# Tuning a minibinder against a bacterial AIG2-like protein

The target is a bacterial gamma-glutamylcyclotransferase AIG2-like domain-containing protein: MQRLFVYGSLGPGRPNEHLMQKIGGQWQAASLRGRLLEKGWGAGMGFPGLAIDADGEEIHGHVFVSDRLAEHWPALDEFEGSEYRRVATRVTLADGAQVDAYVYALRD

The starting design is an 86-residue minibinder: GEEEVVRKIVDVLIESGKVPESKFPAARKQARELVRRLMRRNPELDLEDLRAIEKEVAHAAGKYMGFSAEEAERLRRRLAEALGSN

This is the structural model for those sequences.
Amino acid sequence: MQRLFVYGSLGPGRPNEHLMQKIGGQWQAASLRGRLLEKGWGAGMGFPGLAIDADGEEIHGHVFVSDRLAEHWPALDEFEGSEYRRVATRVTLADGAQVDAYVYALRD
Amino acid sequence: GEEEVVRKIVDVLIESGKVPESKFPAARKQARELVRRLMRRNPELDLEDLRAIEKEVAHAAGKYMGFSAEEAERLRRRLAEALGSN
Repeated sequence: MQRLFVYGSLGPGRPNEHLMQKIGGQWQAASLRGRLLEKGWGAGMGFPGLAIDADGEEIHGHVFVSDRLAEHWPALDEFEGSEYRRVATRVTLADGAQVDAYVYALRD
Repeated sequence: GEEEVVRKIVDVLIESGKVPESKFPAARKQARELVRRLMRRNPELDLEDLRAIEKEVAHAAGKYMGFSAEEAERLRRRLAEALGSN
């Protein structure tokens, strides 16, 4: 899968965007349904964590699209750390199209 | 016990000079949650548990607190000294 939904520090203009710049790709505005929780080390630091929830709120972010993601998943998994797991989900692009993407969501 | 380990984690973060005072309560809360989680599985934190603490705290520092890779590794080593995991 060549897409990662980003809602936190990896995003455009955010402190860790440089990690995505090293991979190289394109950003598309997108959203998914979920809840942003004040849980984990990001809580109180301005970086709430995501729980995917079809009945939740609309969470706005970006999809990073790149053929090079396949070779970088281990590095991204390491960056996100043990509080997160990479899960496949569907996200909605700005034009309303739904696409498959990975996202890092809080572990249960 | 739990409070001693939590205090050592927070003290090392404070010593780094990179965590603003306004974030100390959040850091303390997360350190306590980490220590409690490990102690629920192993009430006497062994060497592997101490190393897990060091890794998780250093990772969080890099991800959320603006530490470079070198600064995060220095933090991990300082924490290893404080916890006695060498």

The site centers on a target loop running from Gly40 to Phe47, whose Trp41 faces the binder's second and third helices. The third helix also reaches target Asn16, Glu78, Phe79 and Glu80. All structures and binding effects here come from computation, not experiment.

Each step mutates the parent sequence, meaning the best binder so far. Mutations are carried forward only when the variant improves on it.

## Step 1: Positions 34, 60 and 64

Does phenylalanine in place of Leu34, Ala60 and Tyr64 raise binding? Leu34 grazes target Trp41, Ala60 rests against it, and Tyr64 contacts target Trp41, Gly42, Met45 and Phe47.

Result: It doesn't; predicted binding falls sharply. No reliable complex emerges. Two added rings may crowd Trp41, though the lost tyrosine hydroxyl could also matter.

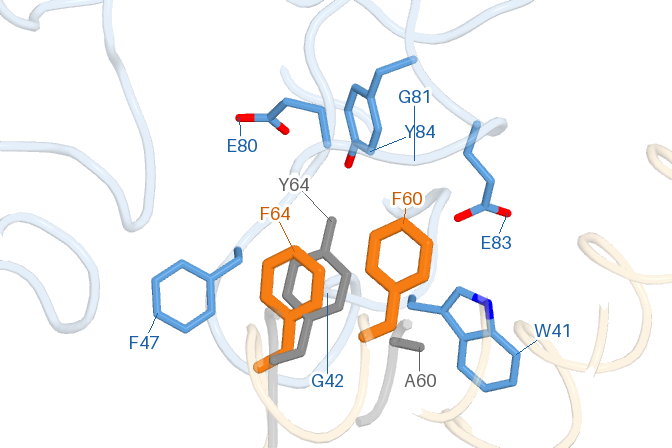
Phenylalanine at 60 and 64 near target Trp41, Gly42 and Phe47, with old side chains gray, new ones orange and target residues blue. These views use one predicted model apiece and draw its polar contacts as dashes; the description keeps to bonds found in a majority of the models.

## Step 2: Positions 56 and 64

How would you describe the impact of glutamine in place of Glu56 and leucine in place of Tyr64? Glu56 hydrogen-bonds to target Trp41 but sits near the like-charged target Glu83. Tyr64 lies across the target loop.

Result: Strongly negative for binding, most likely. The model finds no convincing pose. Any relief from charge repulsion may be outweighed by losing the broad aromatic ring.

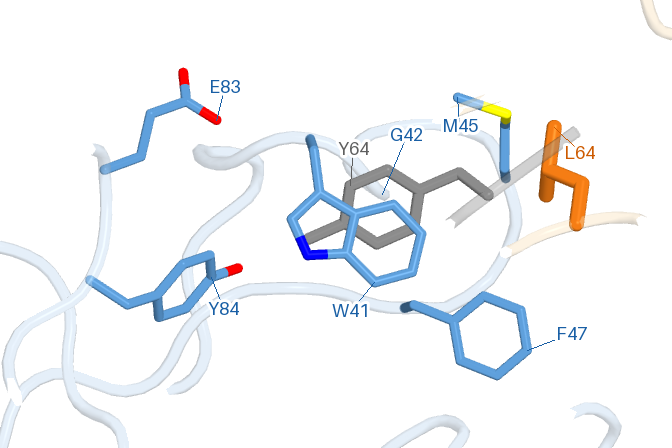
Leucine at 64 beside target Trp41, Met45 and Phe47.

## Step 3: Positions 26, 56 and 64

Do leucine in place of Ala26, arginine in place of Glu56 and asparagine in place of Tyr64 weaken the binder? Ala26 brushes target Ala43, Gly44 and Met45, while the other two contact target Trp41.

Result: Yes, it is predicted to be much weaker. Its placement becomes uncertain. Arginine could in principle pair with target Glu83, but three simultaneous changes hide any single effect.

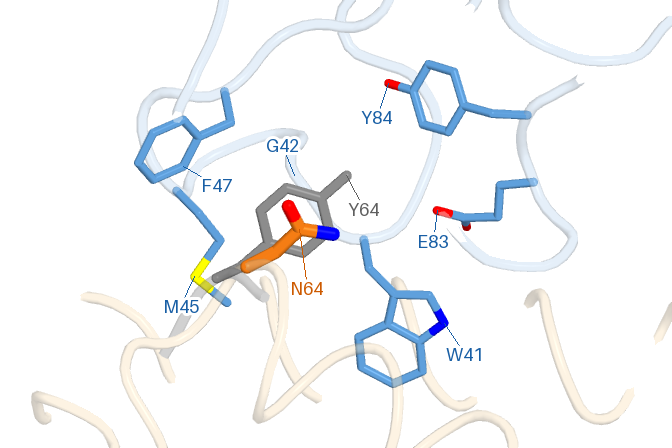
Asparagine at 64, overlaid on the earlier pose near target Trp41 and Phe47.

## Step 4: Position 30

How does asparagine in place of Gln30 compare with the parent sequence? Gln30, on helix 2, hydrogen-bonds to the backbone of target Gly40 and leans on Gly40 and Trp41.

Result: It binds more tightly in the prediction and becomes the parent sequence. Asn30 hydrogen-bonds to the backbone of both target Trp41 and Ala43. Binder Ala31 gains contact with Trp41, while Glu56 loses its hold there. One carbon shorter, the amide seems better placed to meet the loop's backbone.

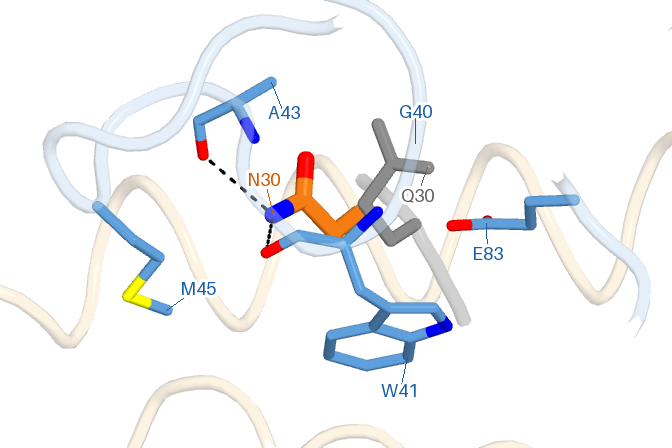
Asparagine at 30 among target Gly40, Trp41 and Ala43.

## Step 5: Positions 26 and 65

Suppose we put arginine in place of Ala26 and valine in place of Met65: would that be an upgrade? Ala26 now sits against target Gly44, and Met65, in a binder loop, touches target Trp41.

Result: No, a large predicted downgrade. No dependable pose remains. Arginine may be too bulky so near the target backbone, and valine lacks methionine's reach.

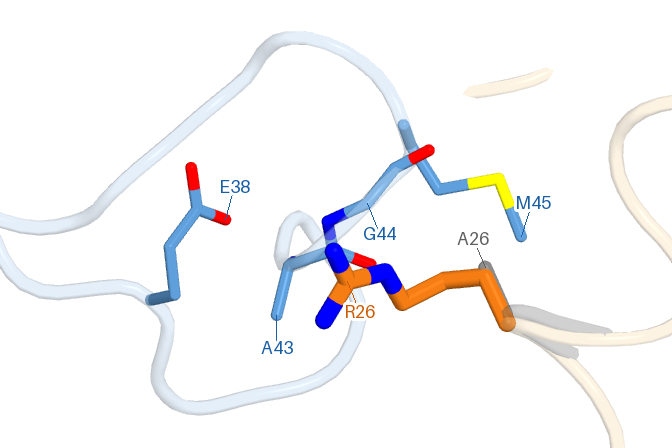
Arginine at 26, overlaid on the earlier pose near target Ala43, Gly44 and Met45.

## Step 6: Position 64

Does asparagine in place of Tyr64, on its own, raise binding? The tyrosine covers target Trp41, Gly42 and Phe47.

Result: It doesn't; modelled binding drops steeply. This single mutation is enough to leave the complex unresolved. A small polar amide probably cannot replace a ring's packing against two aromatic neighbors.

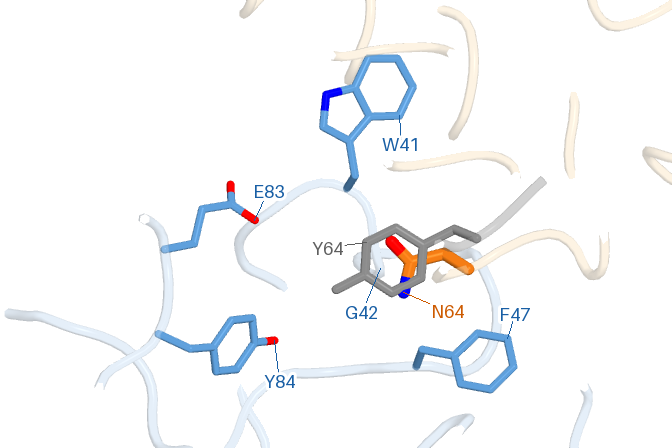
Asparagine at 64 facing target Trp41, Gly42 and Phe47.

## Step 7: Positions 23 and 27

What is the impact of leucine in place of Lys23 and isoleucine in place of Ala27? Lys23 hydrogen-bonds to the backbone of target Gly44 and lies along Met45. Ala27 only skims target Trp41 and Met45.

Result: Negligible for binding, most likely, so the parent sequence stays. Leu23 keeps the Met45 contact without the hydrogen bond, and Ile27 reaches Trp41. Binder Ala26 and Met65 now touch Met45, and Glu56 touches Trp41. Extra packing may offset the lost bond.

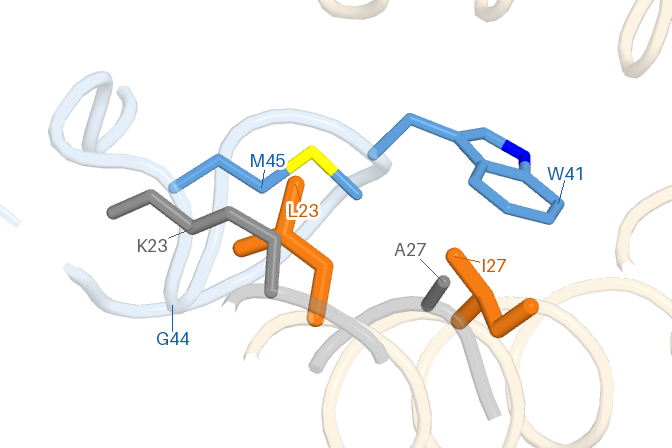
Leucine at 23 and isoleucine at 27 beside target Trp41, Gly44 and Met45.

## Step 8: Positions 26, 31 and 57

Do glutamine in place of Ala26, threonine in place of Ala31 and tryptophan in place of Val57 weaken the binder? Ala26 meets target Gly44; the others flank target Trp41.

Result: Yes, predicted binding is far weaker. The binder has no credible docking position. All three side chains grow at close contacts, so crowding is plausible.

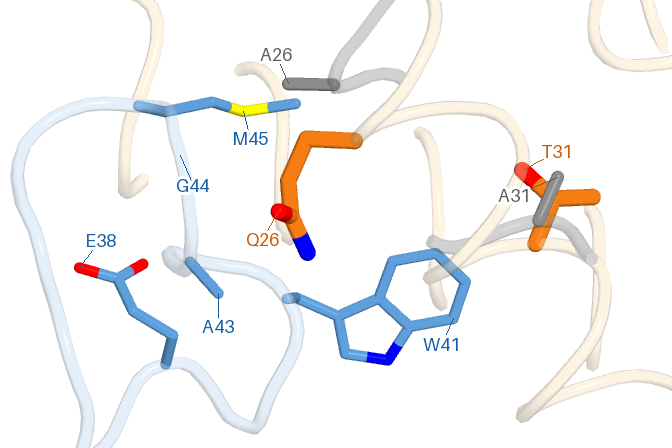
Glutamine at 26 and threonine at 31 near target Trp41 and Gly44.

## Step 9: Positions 23, 57 and 63

How does a variant with tyrosine in place of Lys23, alanine in place of Val57 and proline in place of Lys63 bind? Lys23 contacts target Gly44 and Met45, and Val57 target Trp41. Lys63 hydrogen-bonds to target Asn16 and Glu80, rests on Phe79 and forms a salt bridge with Glu80.

Result: Far more weakly than the parent sequence, by prediction. The pose cannot be trusted. Proline is a natural suspect, since it removes the charge and tends to disrupt helices, but it isn't tested alone.

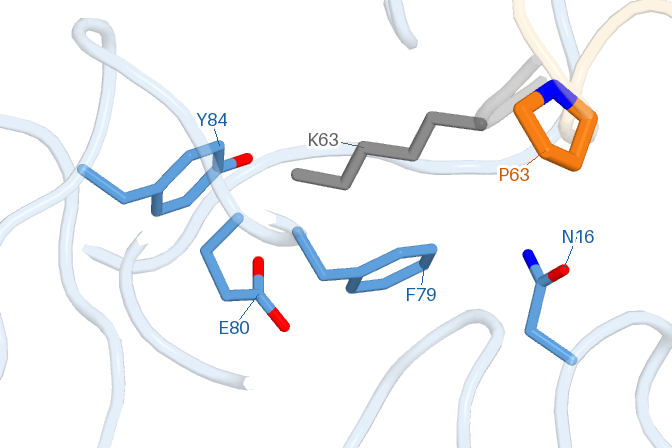
Proline at 63, overlaid on the earlier pose near target Asn16, Phe79 and Glu80.

## Step 10: Position 30

Would lysine in place of Asn30 be an upgrade? The asparagine holds the backbone of target Trp41 and Ala43 with hydrogen bonds.

Result: No, a major downgrade in computed binding. No clear binding mode survives. Lysine is longer and only donates hydrogen bonds, so it probably cannot reproduce the short amide's fit.

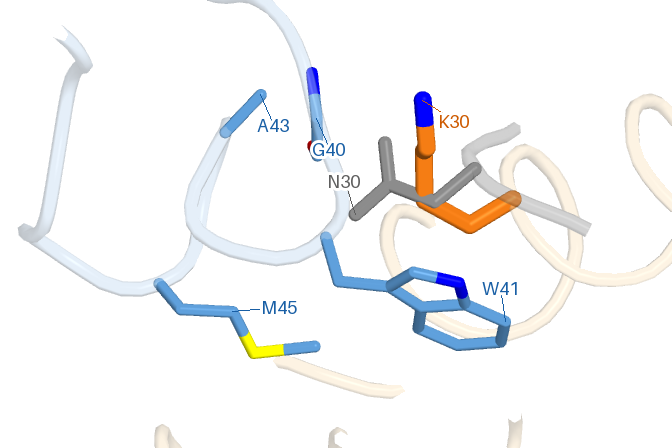
Lysine at 30 near target Gly40, Trp41 and Ala43.

## Step 11: Position 34

Does isoleucine in place of Leu34 raise binding? This helix 2 leucine makes only glancing contact with target Trp41.

Result: It doesn't; expected binding plunges. The model cannot place the binder with confidence. So faint a contact doesn't explain this, though branching next to the backbone might disturb helix packing.

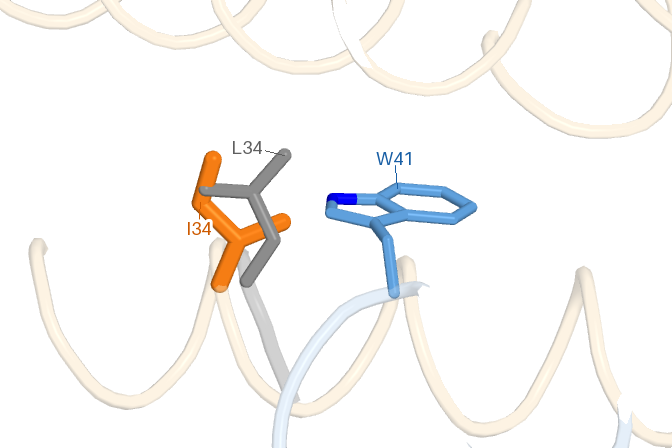
Isoleucine at 34 beside target Trp41.

## Step 12: Position 65

How would you describe the impact of leucine in place of Met65? The methionine lies against target Trp41.

Result: Negative for binding, most likely. Leu65 contacts target Met45 instead. Binder Glu56 regains contact with Trp41, but Lys23 loses its hydrogen bond to target Gly44. Methionine's flexible, unbranched chain may reach the tryptophan more easily.

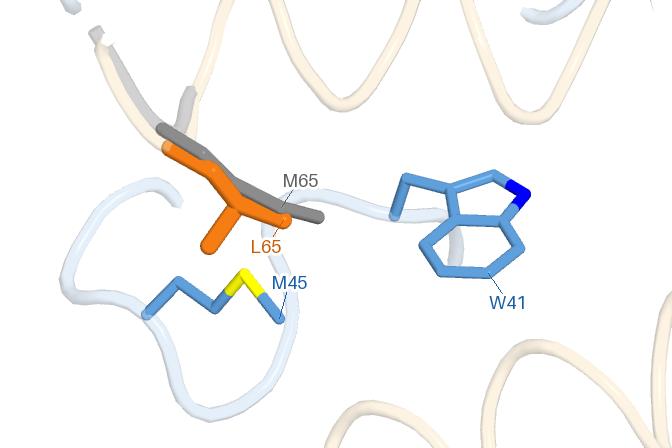
Leucine at 65 with target Trp41 and Met45.

## Step 13: Positions 31, 56 and 59

Do tryptophan in place of Ala31, aspartate in place of Glu56 and asparagine in place of His59 weaken the binder? Ala31 touches target Trp41, Glu56 is near target Glu83, and His59 hydrogen-bonds to the backbone of target Glu78 and Phe79.

Result: Yes, it is modelled as much weaker. No firm pose appears. Tryptophan may not fit in alanine's space, and asparagine may fall short of histidine's partners.

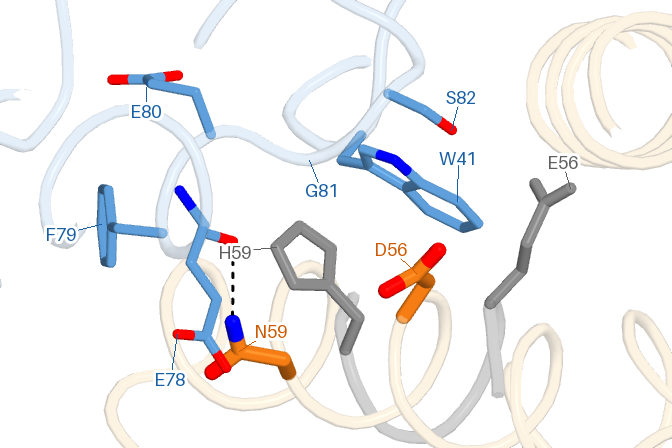
Aspartate at 56 and asparagine at 59 near target Trp41, Glu78 and Phe79.

## Step 14: Positions 26, 27 and 31

How does a variant with aspartate in place of Ala26, glutamine in place of Ala27 and isoleucine in place of Ala31 bind? These alanines line the target loop, with Ala26 on Gly44, Ala27 skimming Trp41 and Met45, and Ala31 on Trp41.

Result: Much more weakly than the parent sequence, the prediction says. Asp26 and Gln27 merely brush the loop. Ile31 still touches Trp41 and binder Glu56 gains a hydrogen bond to it, but Asn30 loses both backbone bonds. The larger side chains may hold helix 2 away from the loop.

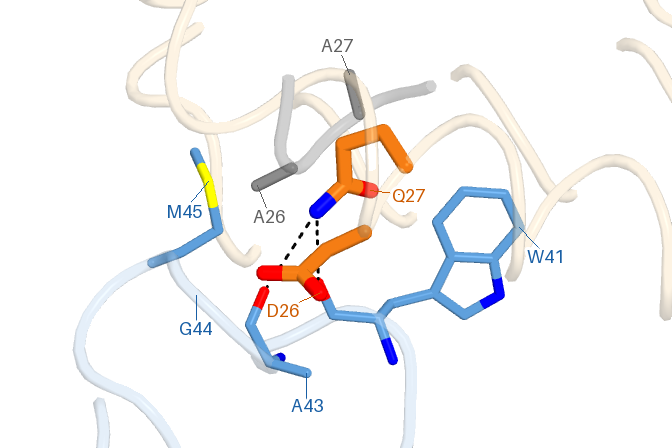
Aspartate at 26 and glutamine at 27 near target Trp41, Ala43, Gly44 and Met45.

## Step 15: Positions 34, 64 and 65

Suppose we put glycine in place of Leu34, glutamine in place of Tyr64 and glutamate in place of Met65: is that an upgrade? All three border target Trp41, Leu34 only lightly.

Result: No, a severe predicted downgrade. The complex is poorly defined. Polar groups probably suit this hydrophobic patch badly, and glycine may loosen helix 2.

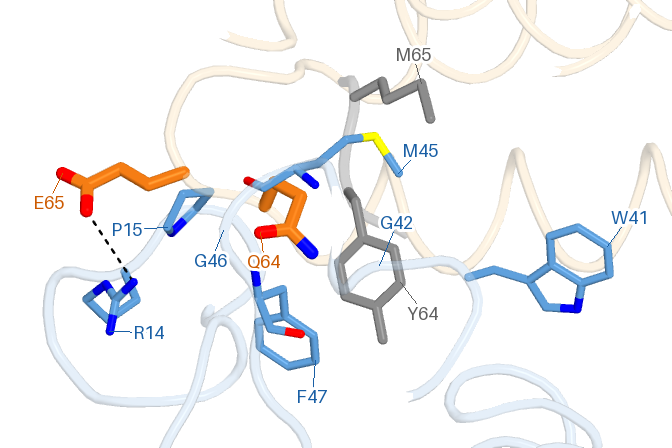
Glutamine at 64 and glutamate at 65 near target Trp41, Met45 and Phe47.

## Step 16: Positions 56, 60 and 65

Do proline in place of Glu56, glycine in place of Ala60 and leucine in place of Met65 raise binding? Glu56 neighbors target Glu83, while the other two touch target Trp41.

Result: They don't; computed binding is far lower. No reliable pose is found. Leu65 was already unfavorable alone, and proline and glycine likely add to the damage by destabilizing helix 3.

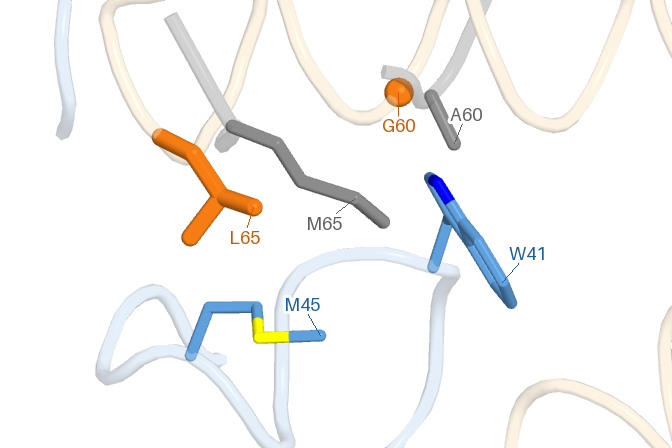
Glycine at 60 and leucine at 65 beside target Trp41 and Met45.

## Step 17: Positions 27, 59 and 64

What is the impact of isoleucine in place of Ala27, glutamine in place of His59 and leucine in place of Tyr64? Ala27 grazes the target loop, His59 bonds to the backbone of target Glu78 and Phe79, and Tyr64 covers target Trp41, Gly42 and Phe47.

Result: Very negative for binding, most likely. The docking is again uncertain. Ile27 was tolerated in step 7, so suspicion falls on the other two, especially the loss of tyrosine.

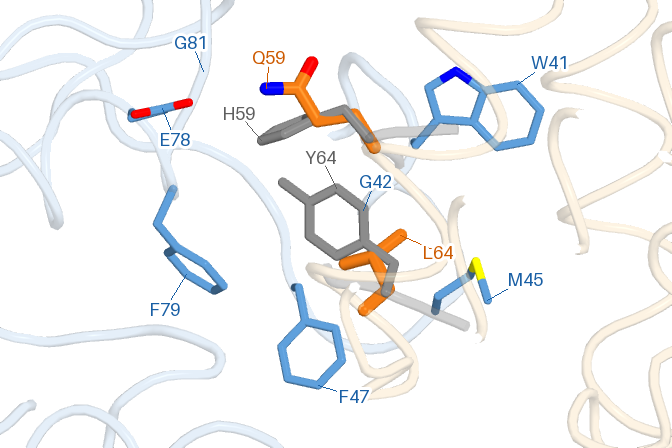
Glutamine at 59 and leucine at 64 near target Trp41, Phe47, Glu78 and Phe79.

## Step 18: Positions 19 and 34

Do isoleucine in place of Val19 and alanine in place of Leu34 weaken the binder? Val19, in a loop, has no lasting target contact, and Leu34 hardly reaches target Trp41.

Result: No, it is predicted to be stronger, and both mutations join the parent sequence. Ala34 sits against Trp41, and binder Glu56 recovers its packing and hydrogen bond there. A small, helix-friendly residue may let the tryptophan settle closer. Ile19 stays off the interface but could contribute indirectly.

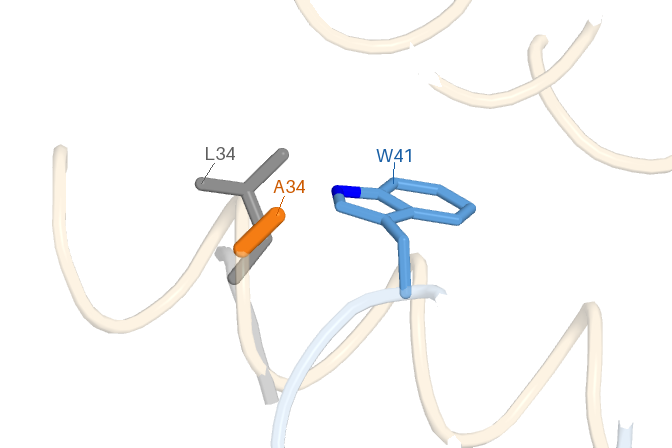
Alanine at 34 beside target Trp41.

## Step 19: Positions 27, 38 and 46

How does a variant with isoleucine in place of Ala27, alanine in place of Leu38 and threonine in place of Asp46 bind? Ala27 skims target Trp41 and Met45; the other two make no persistent target contact.

Result: More tightly than the parent sequence in the model, so all three are kept. Ile27 rests on Met45, and Leu13 of the binder's first helix now reaches Trp41. Ala38 and Thr46 remain off the interface. Added hydrophobic contact may help, but no one mutation can take the credit.

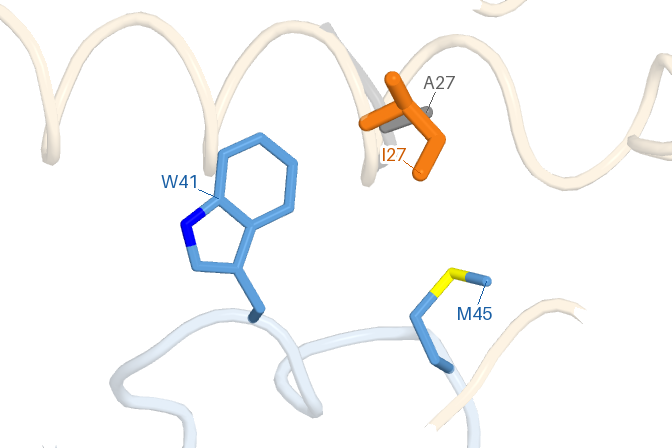
Isoleucine at 27 with target Trp41 and Met45.

## The final design

The best design overall comes from step 19: GEEEVVRKIVDVLIESGKIPESKFPAIRKNAREAVRRAMRRNPELTLEDLRAIEKEVAHAAGKYMGFSAEEAERLRRRLAEALGSN

It carries Ile19, Ile27, Asn30, Ala34, Ala38 and Thr46. Its modelled interface is confident, and its predicted binding is far better than the starting design's.

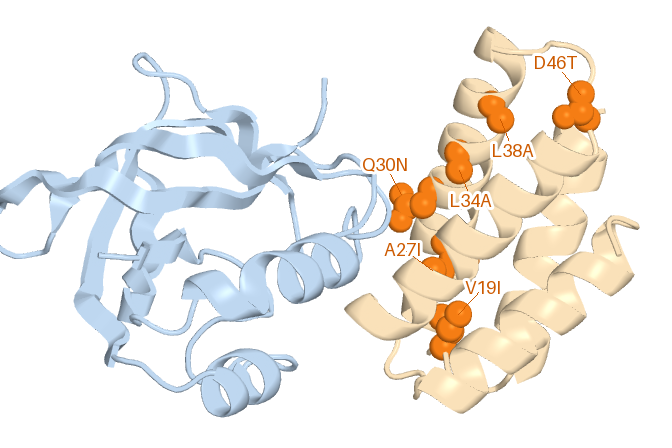
The final complex, with the target pale blue, the binder pale orange and side chains that differ from the start as orange spheres.

## What this target wants

The predictions favor a snug, mostly hydrophobic pocket for target Trp41. Binder Ala31, Ala34 and Ala60 supply small side chains, with Leu13, Val57 and a flexible Met65 completing the lining and Glu56 adding a hydrogen bond. They favor tyrosine at 64, since every variant replacing it fared far worse.

Along the target loop, they favor a short amide at 30 for the backbone of Trp41 and Ala43, alanine at 26 against Gly44, and hydrophobic contact from Ile27 and Lys23 to Met45. His59 and Lys63 provide polar anchors at target Glu78 to Glu80, although neither was changed alone.

They disfavor lysine at 30, isoleucine at 34, asparagine at 64 and leucine at 65. With less certainty, because these changes came in combinations, they also argue against bulk at 26, 31, 57 and 60, and against proline or glycine in the contacting helices.